A binder for this Trm112 family protein, from Ectothiorhodospiraceae, had to solve a mixed chemical problem. The site lay mostly in loops and set charged side chains among large aromatic ones. Charged groups give up water at a cost unless they find a partner, while rings favor close-fitting neighbors, and a nanobody (VHH) had to accommodate both on one small face.

Target sequence: MDVDPKLLEILVCPLTTVSVRALDEARLLRLNRAIARRELRYHDGSVVEVPLDEALTTTDGRIVYRIDDGIPIMLIERAIPTEYMDNWW

Starting nanobody: QVQLVETGGGLVQTGGSLRLSCKASGRTSNVIKYGWFRQAPGKERDFVAKIYVADGDTTYADSVKGRFTISRDNASNMVYLLMNNLKPEDTAVYYCAARAWVLRPYSPPRLEDYWGQGTQVTVSS

Here is the predicted structure of the unmutated complex.
């Protein structure tokens, strides 16, 4: 993770203002499987097509933001909702 | 808007087999997975099996692994649940389910769940 820990302390989700943390590797693998299935969409409705190298998640686990080349992409239109990824089904 | 209709339920003896069918119609191109759930009297609806549309990957509840098989025929939009070695505890109403994207012009995309009316499976001793 190239993102400065001090930056993580002040970053918030632009959509919900909830704090963010690094997305763990198990969840990253699950999201990348969903991306390969074309089963993730950004907030703006477009399909997520490029796998995630690194990402941030809201502390409630509901929203993900990709990190590209060490830069978190903290834009509302590029938010990735993940609520459908729950284990219930 | 996805419509799901289950058929194939009935009465069967312990150790017997049944195949449930679910016909999907409507906007099925937006479905990401299909599943089967069941609800015994006085109990909550329980997960049984699911199948992903994109790659055909399947997942089963522990209680049915090795006995039940979910499958899908893409051409006919049919989803099946083959149930072998049935036990009295498998007695329930079985529901077909689909999870699909709903796209809206002025709202974020959202996943919604669609359910059939259910089909009764009764396993007698």
């Amino acid at each position: 993770m190239d993102v400065d820990p001090k930056l993580l302390e002040i970053l918030v989700c632009p959509l919900t203002t909830v704090s963010v943390r690094a997305l763990d590797e198990a969840r990253l693998l699950r999201l990348n499987r969903a991306i390969a299935r074309r089963e993730l969409r950004y907030h703006d409705g477009s399909v997520v097509e490029v796998p995630l190298d690194e990402a941030l998640t809201t502390t409630d686990g509901r929203i993900v933001y990709r990190i590209d080349d060490g830069i978190p992409i903290m834009l509302i239109e590029r938010a990735i909702p993940t609520e459908y990824m729950d284990n219930w089904w | 808007q996805v419509q799901l209709v289950e058929t194939g339920g009935g009465l069967v003896q312990t150790g017997g087999s049944l195949r449930l069918s679910c016909k999907a119609s409507g906007r099925t191109s937006n479905v990401i997975k299909y599943g089967w759930f069941r609800q015994a009297p006085g109990k909550e609806r329980d997960f049984v099996a699911k199948i992903y549309v994109a790659d055909g990957d399947t997942t089963y509840a522990d209680s049915v692994k090795g006995r039940f098989t979910i499958s899908r025929d893409n051409a006919s939009n049919m989803v099946y649940l083959l149930m072998n070695n049935l036990k009295p505890e498998d007695t329930a109403v079985y529901y077909c389910a689909a999870r699909a994207w709903v796209l809206r012009p002025y709202s974020p995309p959202r996943l919604e769940d669609y359910w059939g009316q259910g089909t009764q499976v009764t396993v007698s001793s």

All structures and effects on binding described here came from computation, and none from experiment. Residues were numbered sequentially along each chain, without an antibody numbering scheme. Each round mutated the parent sequence, meaning the best design up to then, and was compared with it.

## Round 1: positions 32 and 99

The first mutations were I to T at position 32 in CDR1 and R to S at position 99 in CDR3. The starting nanobody had no reliable placement on the target, so neither old residue had assignable contacts. The pair was predicted to improve binding and became the parent sequence.

A defined complex emerged, with binder T32 hydrogen-bonded to and resting against target E39, and binder S99 grazing target W89. A new hydroxyl and the removal of a long cation could each have helped, and this round did not separate them.

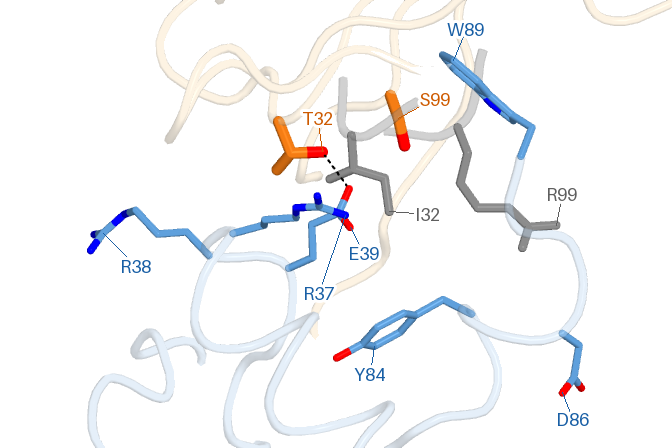
I to T at position 32 and R to S at position 99 near target R37, E39 and W89, with old side chains gray, new ones orange and target residues blue. The close-ups each come from a single predicted structure, whose polar contacts are dashed; some don't hold up in repeat predictions, and the text doesn't count them.

## Round 2: positions 34 and 54

Y to W at position 34 in CDR1 came with A to S at position 54 in CDR2. The tyrosine had only brushed target W89, and the alanine had lain against target R37. Together they were expected to hurt, and neither was kept. Both new residues made the same contacts as the old ones, which left the loss unexplained.

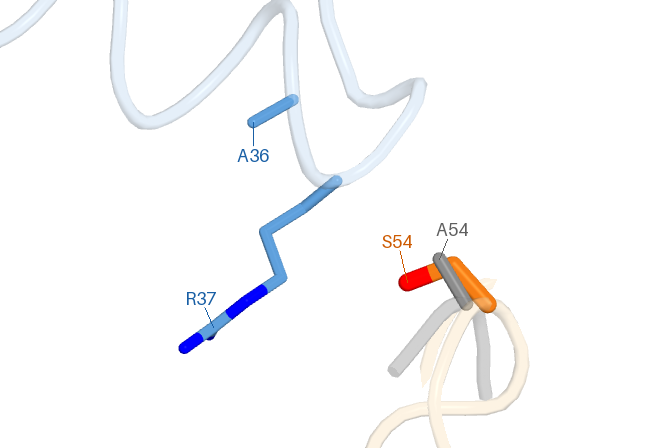
A to S at position 54, beside target A36 and R37.

## Round 3: position 34

Y to L at position 34 replaced the ring at the edge of target W89 with a branched aliphatic group. This was predicted to be severely damaging, and the mutation was dropped. The variant had no dependable binding geometry. So faint a contact could hardly account for that, and binder Y34 may instead have supported the neighboring loops.

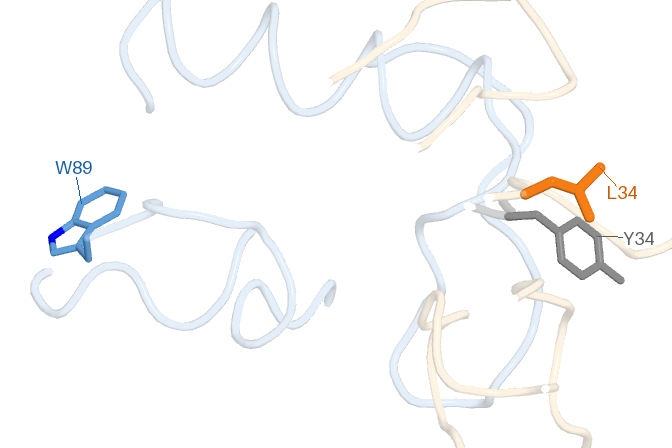
Y to L at position 34, with target W89.

## Round 4: position 113

In CDR3, D to W at position 113 removed a side chain that both hydrogen-bonded to and lay against target W89. The mutation was predicted to impair binding, so the parent sequence stood.

The tryptophan found no stable partner. Binder P109 reached target G45, but binder K50 and Y52 lost their hydrogen bonds to the target's W89 backbone and R37, respectively, and binder P108 left target H43. Such scattered losses suggested that the bulky ring had shifted the whole interface.

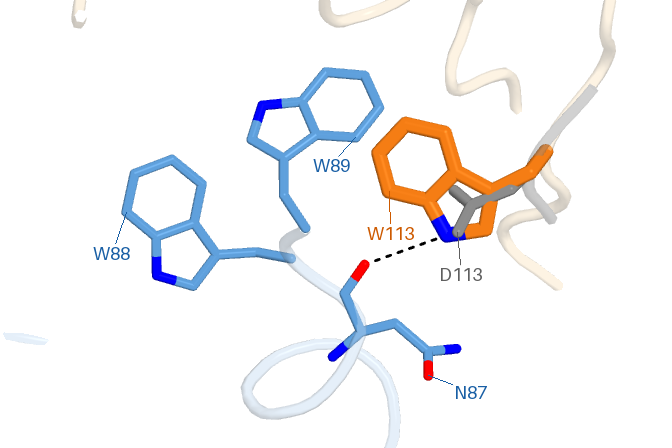
D to W at position 113, near target N87, W88 and W89.

## Round 5: position 32

T to A at position 32 took away the hydroxyl and methyl of a residue that hydrogen-bonded to and nestled against target E39. It was expected to hurt badly and was discarded. No credible complex remained. Neither alanine nor the original isoleucine could donate a side-chain hydrogen bond, so the threonine probably mattered as a partner for the target's carboxylate.

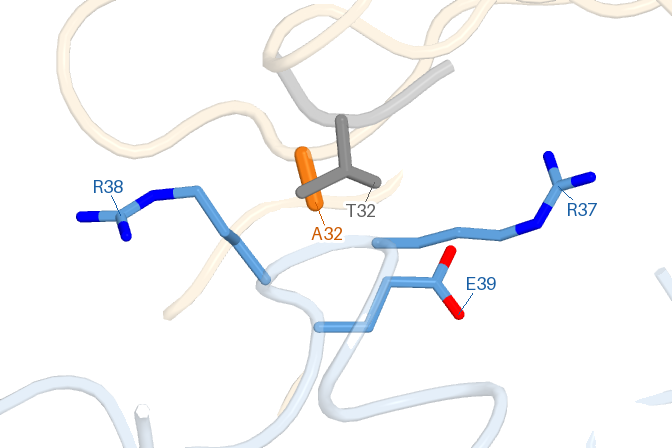
T to A at position 32, alongside target R37, R38 and E39.

## Round 6: position 55

D to E at position 55 lengthened an acidic CDR2 side chain that had formed a salt bridge with target R37. The change was predicted to be advantageous, and this variant took over as the parent sequence.

The glutamate lay against target A36 instead of pairing with the arginine. Binder A54 gained contact with target R38, while binder P109 lost target Y42. The extra methylene may have let CDR2 settle better against the end of the target helix, with binder D57 still available to balance the arginine's charge.

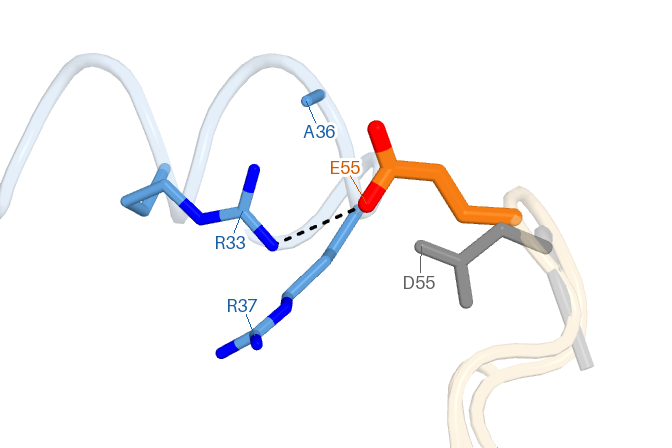
D to E at position 55, near target R33, A36 and R37.

## Round 7: position 110

R to Y at position 110 altered a CDR3 residue with no persistent target contact. Impaired binding was predicted, and the arginine stayed.

The tyrosine found no partner either. Binder S99, which in this parent sequence hydrogen-bonded to target W89, now merely rested against it, and binder L111 lost contact with target E39. The cost seemed indirect, perhaps a small rearrangement of CDR3 with no new contact at position 110 to repay it.

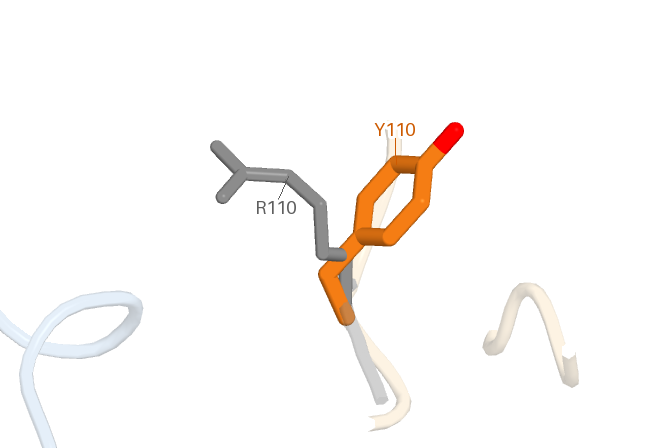
R to Y at position 110, with no target residue close enough to be drawn.

## Round 8: positions 57 and 109

This round combined D to T at position 57 in CDR2 with P to E at position 109 in CDR3. The aspartate had been salt-bridged to target R37, and the proline had leaned on target R41. The combination was predicted to be damaging and was set aside.

Binder T57 lost touch with the target, although binder E55 moved in to pair with target R37. Binder E109 formed a salt bridge with target R41 and touched target G45, but binder L103 came away from that arginine. The new ion pairs apparently did not make up for the lost aspartate, the lost proline rigidity, or both.

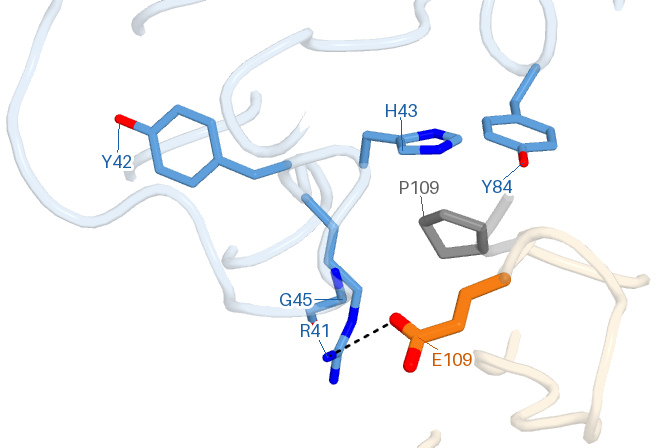
P to E at position 109, among target R41, Y42, H43, G45 and Y84.

## Round 9: position 108

P to S at position 108 replaced a CDR3 proline that only skimmed target H43. It was predicted to be tolerated, with essentially no change, and the parent sequence was retained. The serine hydrogen-bonded to target H43 and sat against target P81. Those gains may have been offset by a more flexible loop.

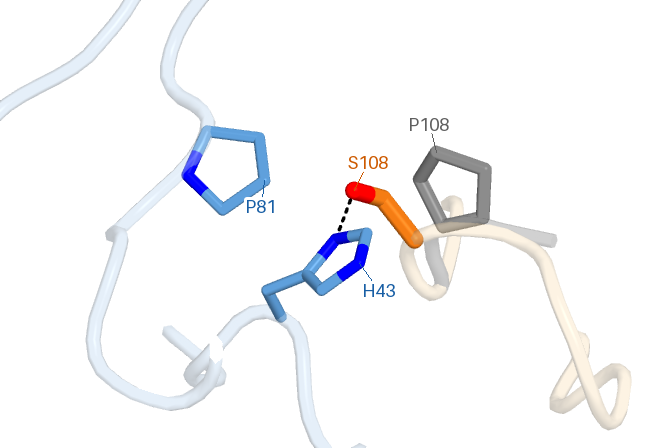
P to S at position 108, with target H43 and P81.

## Round 10: position 52

Y to D at position 52 changed a CDR2 residue that hydrogen-bonded to target R37 and lay across both that arginine and target E39. The mutation was predicted to impair binding severely and was not carried forward.

The nanobody no longer had a well-defined position. An acid might have seemed a natural partner for arginine, but aspartate lacked the tyrosine's reach and flat surface, which were probably what this position needed.

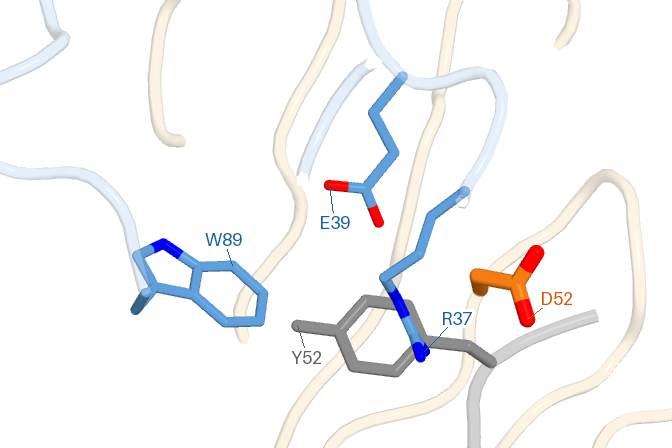
Y to D at position 52, near target R37, E39 and W89.

## Round 11: positions 50 and 57

Both mutations fell in CDR2: K to S at position 50 and D to R at position 57. The lysine had lain along target W89 and hydrogen-bonded to its backbone, while the aspartate had paired with target R37. The pair was expected to hurt greatly and was rejected.

No trustworthy complex was obtained. Serine was likely too short to replace the lysine, and the new arginine faced a like charge, but their separate costs were unknown.

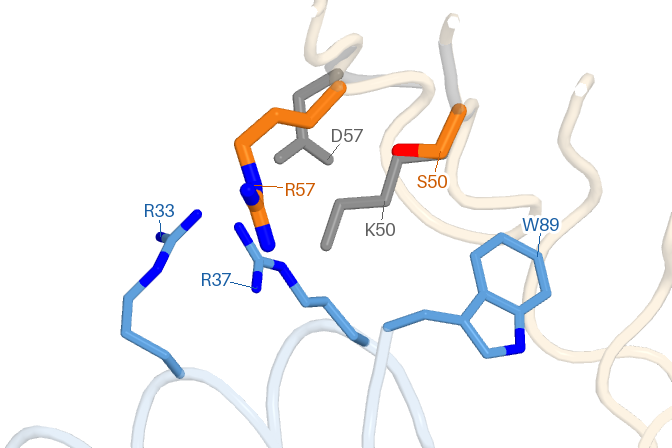
K to S at position 50 and D to R at position 57, laid onto the parent sequence's pose near target R33, R37 and W89.

## Round 12: position 99

S to N at position 99 put an amide in place of the hydroxyl that hydrogen-bonded to target W89. This was predicted to be damaging, so serine remained.

The asparagine touched the tryptophan without that hydrogen bond. Binder L111 lost target E39, though binder E55 gained a salt bridge with target R37. Given the starting arginine here as well, the position appeared to have little room for anything larger than serine.

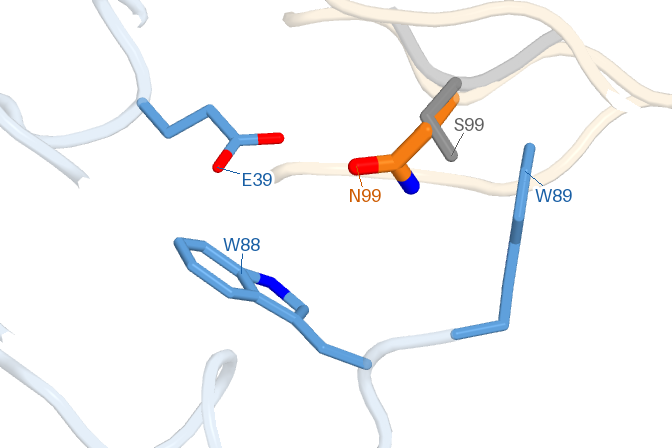
S to N at position 99, beside target E39, W88 and W89.

## Round 13: position 52

Y to Q at position 52 offered a neutral, flexible amide where the tyrosine had spanned target R37 and E39. A large impairment of binding was predicted, and the tyrosine was kept. The placement again became uncertain. Since glutamine could still form hydrogen bonds and added no charge, the missing ring was the likeliest cause it shared with aspartate.

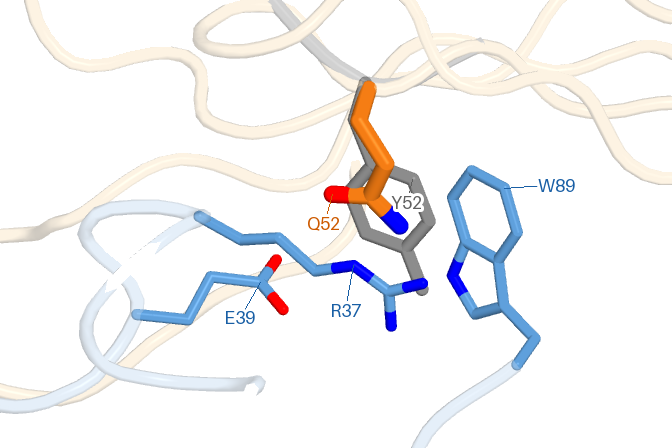
Y to Q at position 52, overlaid on the parent sequence's pose with target R37, E39 and W89.

## Round 14: positions 52 and 99

Y to S at position 52 was joined by S to H at position 99. The old residues had hydrogen-bonded to target R37 and W89, respectively, and the tyrosine had also covered target E39. These mutations were predicted to be highly damaging and went no further.

The model gave no convincing interface. Losing the ring at 52 and enlarging 99 both fitted earlier patterns, though the blame could not be divided.

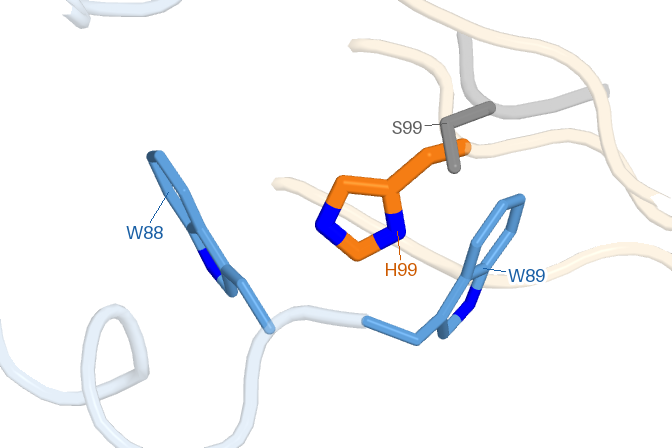
S to H at position 99, next to target W88 and W89.

## Round 15: position 113

D to P at position 113 removed the carboxylate that hydrogen-bonded to and touched target W89. Proline was predicted to be tolerated, leaving binding about level, and was not adopted.

It made only glancing contact with the tryptophan, and binder S99 traded its hydrogen bond to that residue for simple contact. The acid therefore looked dispensable, provided that its replacement was compact.

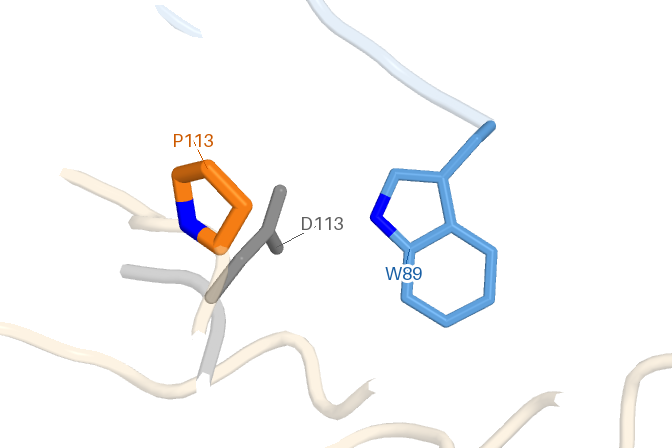
D to P at position 113, with target W89.

## Round 16: positions 34 and 113

Y to R at position 34 accompanied D to Y at position 113. Both old residues had met target W89, the tyrosine faintly and the aspartate through a hydrogen bond and close contact. The variant was expected to hurt binding substantially and was abandoned.

It could not be placed with confidence. Replacing binder Y34 and putting a large ring at 113 had each been unfavorable alone with other residues, so either might have been responsible.

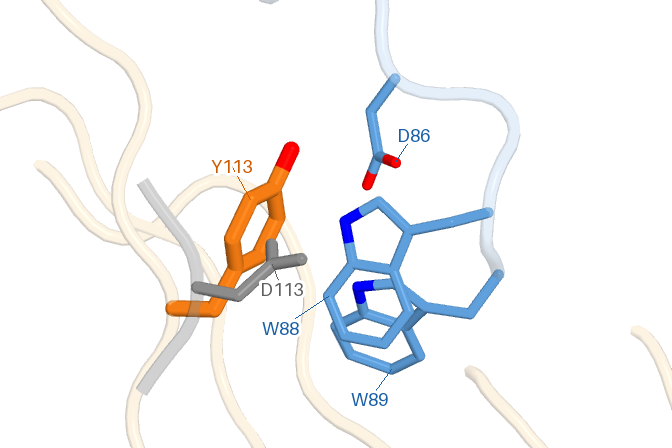
D to Y at position 113, near target D86, W88 and W89.

## Round 17: positions 108 and 113

P to S at position 108 was paired with D to S at position 113. The proline had skimmed target H43, and the aspartate had bonded to and lain against target W89. This pair was expected to help, and both serines entered the parent sequence.

Binder S108 again hydrogen-bonded to target H43 and touched target P81, while binder S113 kept a hydrogen bond to target W89. Binder S99 exchanged its bond to that tryptophan for close contact, and binder P109 regained target Y42. Because serine at 108 alone had been neutral, the gain probably came from the small, uncharged residue at 113 or from the two acting together.

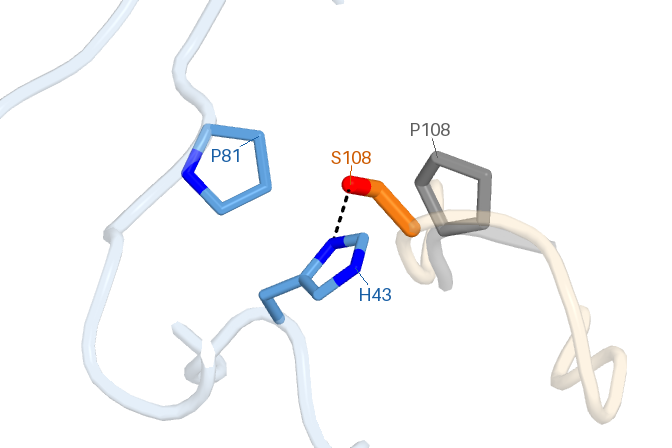
P to S at position 108, shown against target H43 and P81.

## Round 18: position 110

R to Y at position 110 was tried on the updated parent sequence, where the arginine just reached target Y84. It was predicted to improve binding and was carried forward.

The new tyrosine settled against target Y84. Binder K33 gained a hydrogen bond to the backbone of target W89, and binder P109 contacted target G45. In round 7 the same mutation had found no partner. The two intervening serines had plausibly repositioned CDR3 enough for the rings to meet.

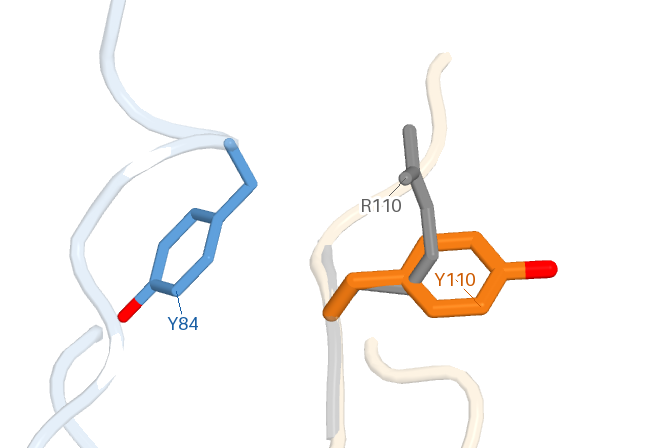
R to Y at position 110, with target Y84.

## Round 19: positions 32 and 33

In CDR1, T to D at position 32 came with K to A at position 33. The threonine had hydrogen-bonded to and touched target E39. The lysine had formed a salt bridge with the same glutamate while lying along target W89 and bonding to its backbone. The mutations were predicted to be very damaging, and the parent sequence stood.

No reliable complex survived. Together they removed a positive partner of target E39 and placed a negative charge beside it, a likely explanation that singled out neither one.

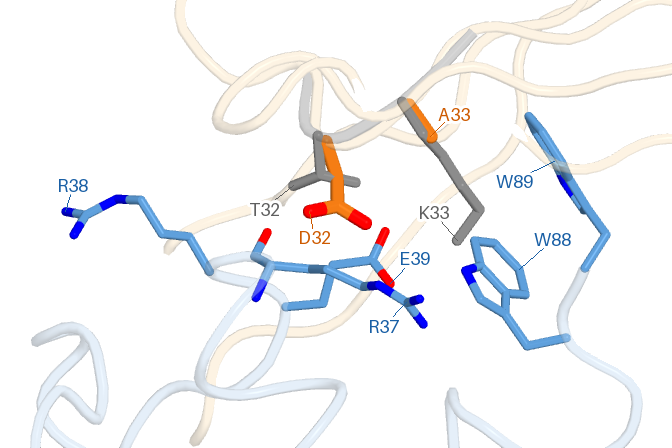
T to D at position 32 and K to A at position 33, superposed on the parent sequence's pose near target R37, E39, W88 and W89.

## The final design and its target

The best design was the one from round 18. It carried T32, E55, S99, S108, Y110 and S113, had a confidently modelled interface, and was predicted to bind far better than the start.

Final nanobody: QVQLVETGGGLVQTGGSLRLSCKASGRTSNVTKYGWFRQAPGKERDFVAKIYVAEGDTTYADSVKGRFTISRDNASNMVYLLMNNLKPEDTAVYYCAASAWVLRPYSSPYLESYWGQGTQVTVSS

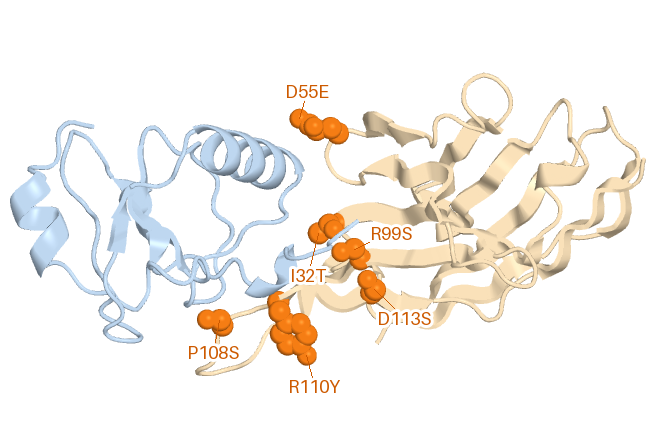
The whole final complex, with the target pale blue, the binder pale orange and side chains that differ from the start as orange spheres.

The predictions favored a binder organized around target R37, E39 and W89. Target R37 was best met by a tyrosine at binder position 52 and an acid at 57, with binder A54 and E55 resting on the adjoining helix end. Target E39 called for a hydroxyl at binder position 32 and was also paired with a lysine at 33. Target W89 was enclosed by binder K33, K50, A97 and framework F37, with small residues preferred at 99 and 113. Binder Y34 was worth keeping despite its slight contact.

Along the rest of CDR3, binder S108 hydrogen-bonded to target H43, and binder P109 lay over target R41, H43 and G45. An aromatic residue at 110 was favored only in the background where it reached target Y84. Binder W101, L103 and L111 covered the surface around target E39, R41 and Y84, but were never mutated, so their importance went untested.

The predictions argued against losing the ring at binder position 52, replacing the tyrosine at 34, or adding bulk at 99 or 113. Less directly, they discouraged like charges facing target R37 or E39. An added salt bridge was no guarantee of a predicted gain, and small changes that improved the fit generally fared better.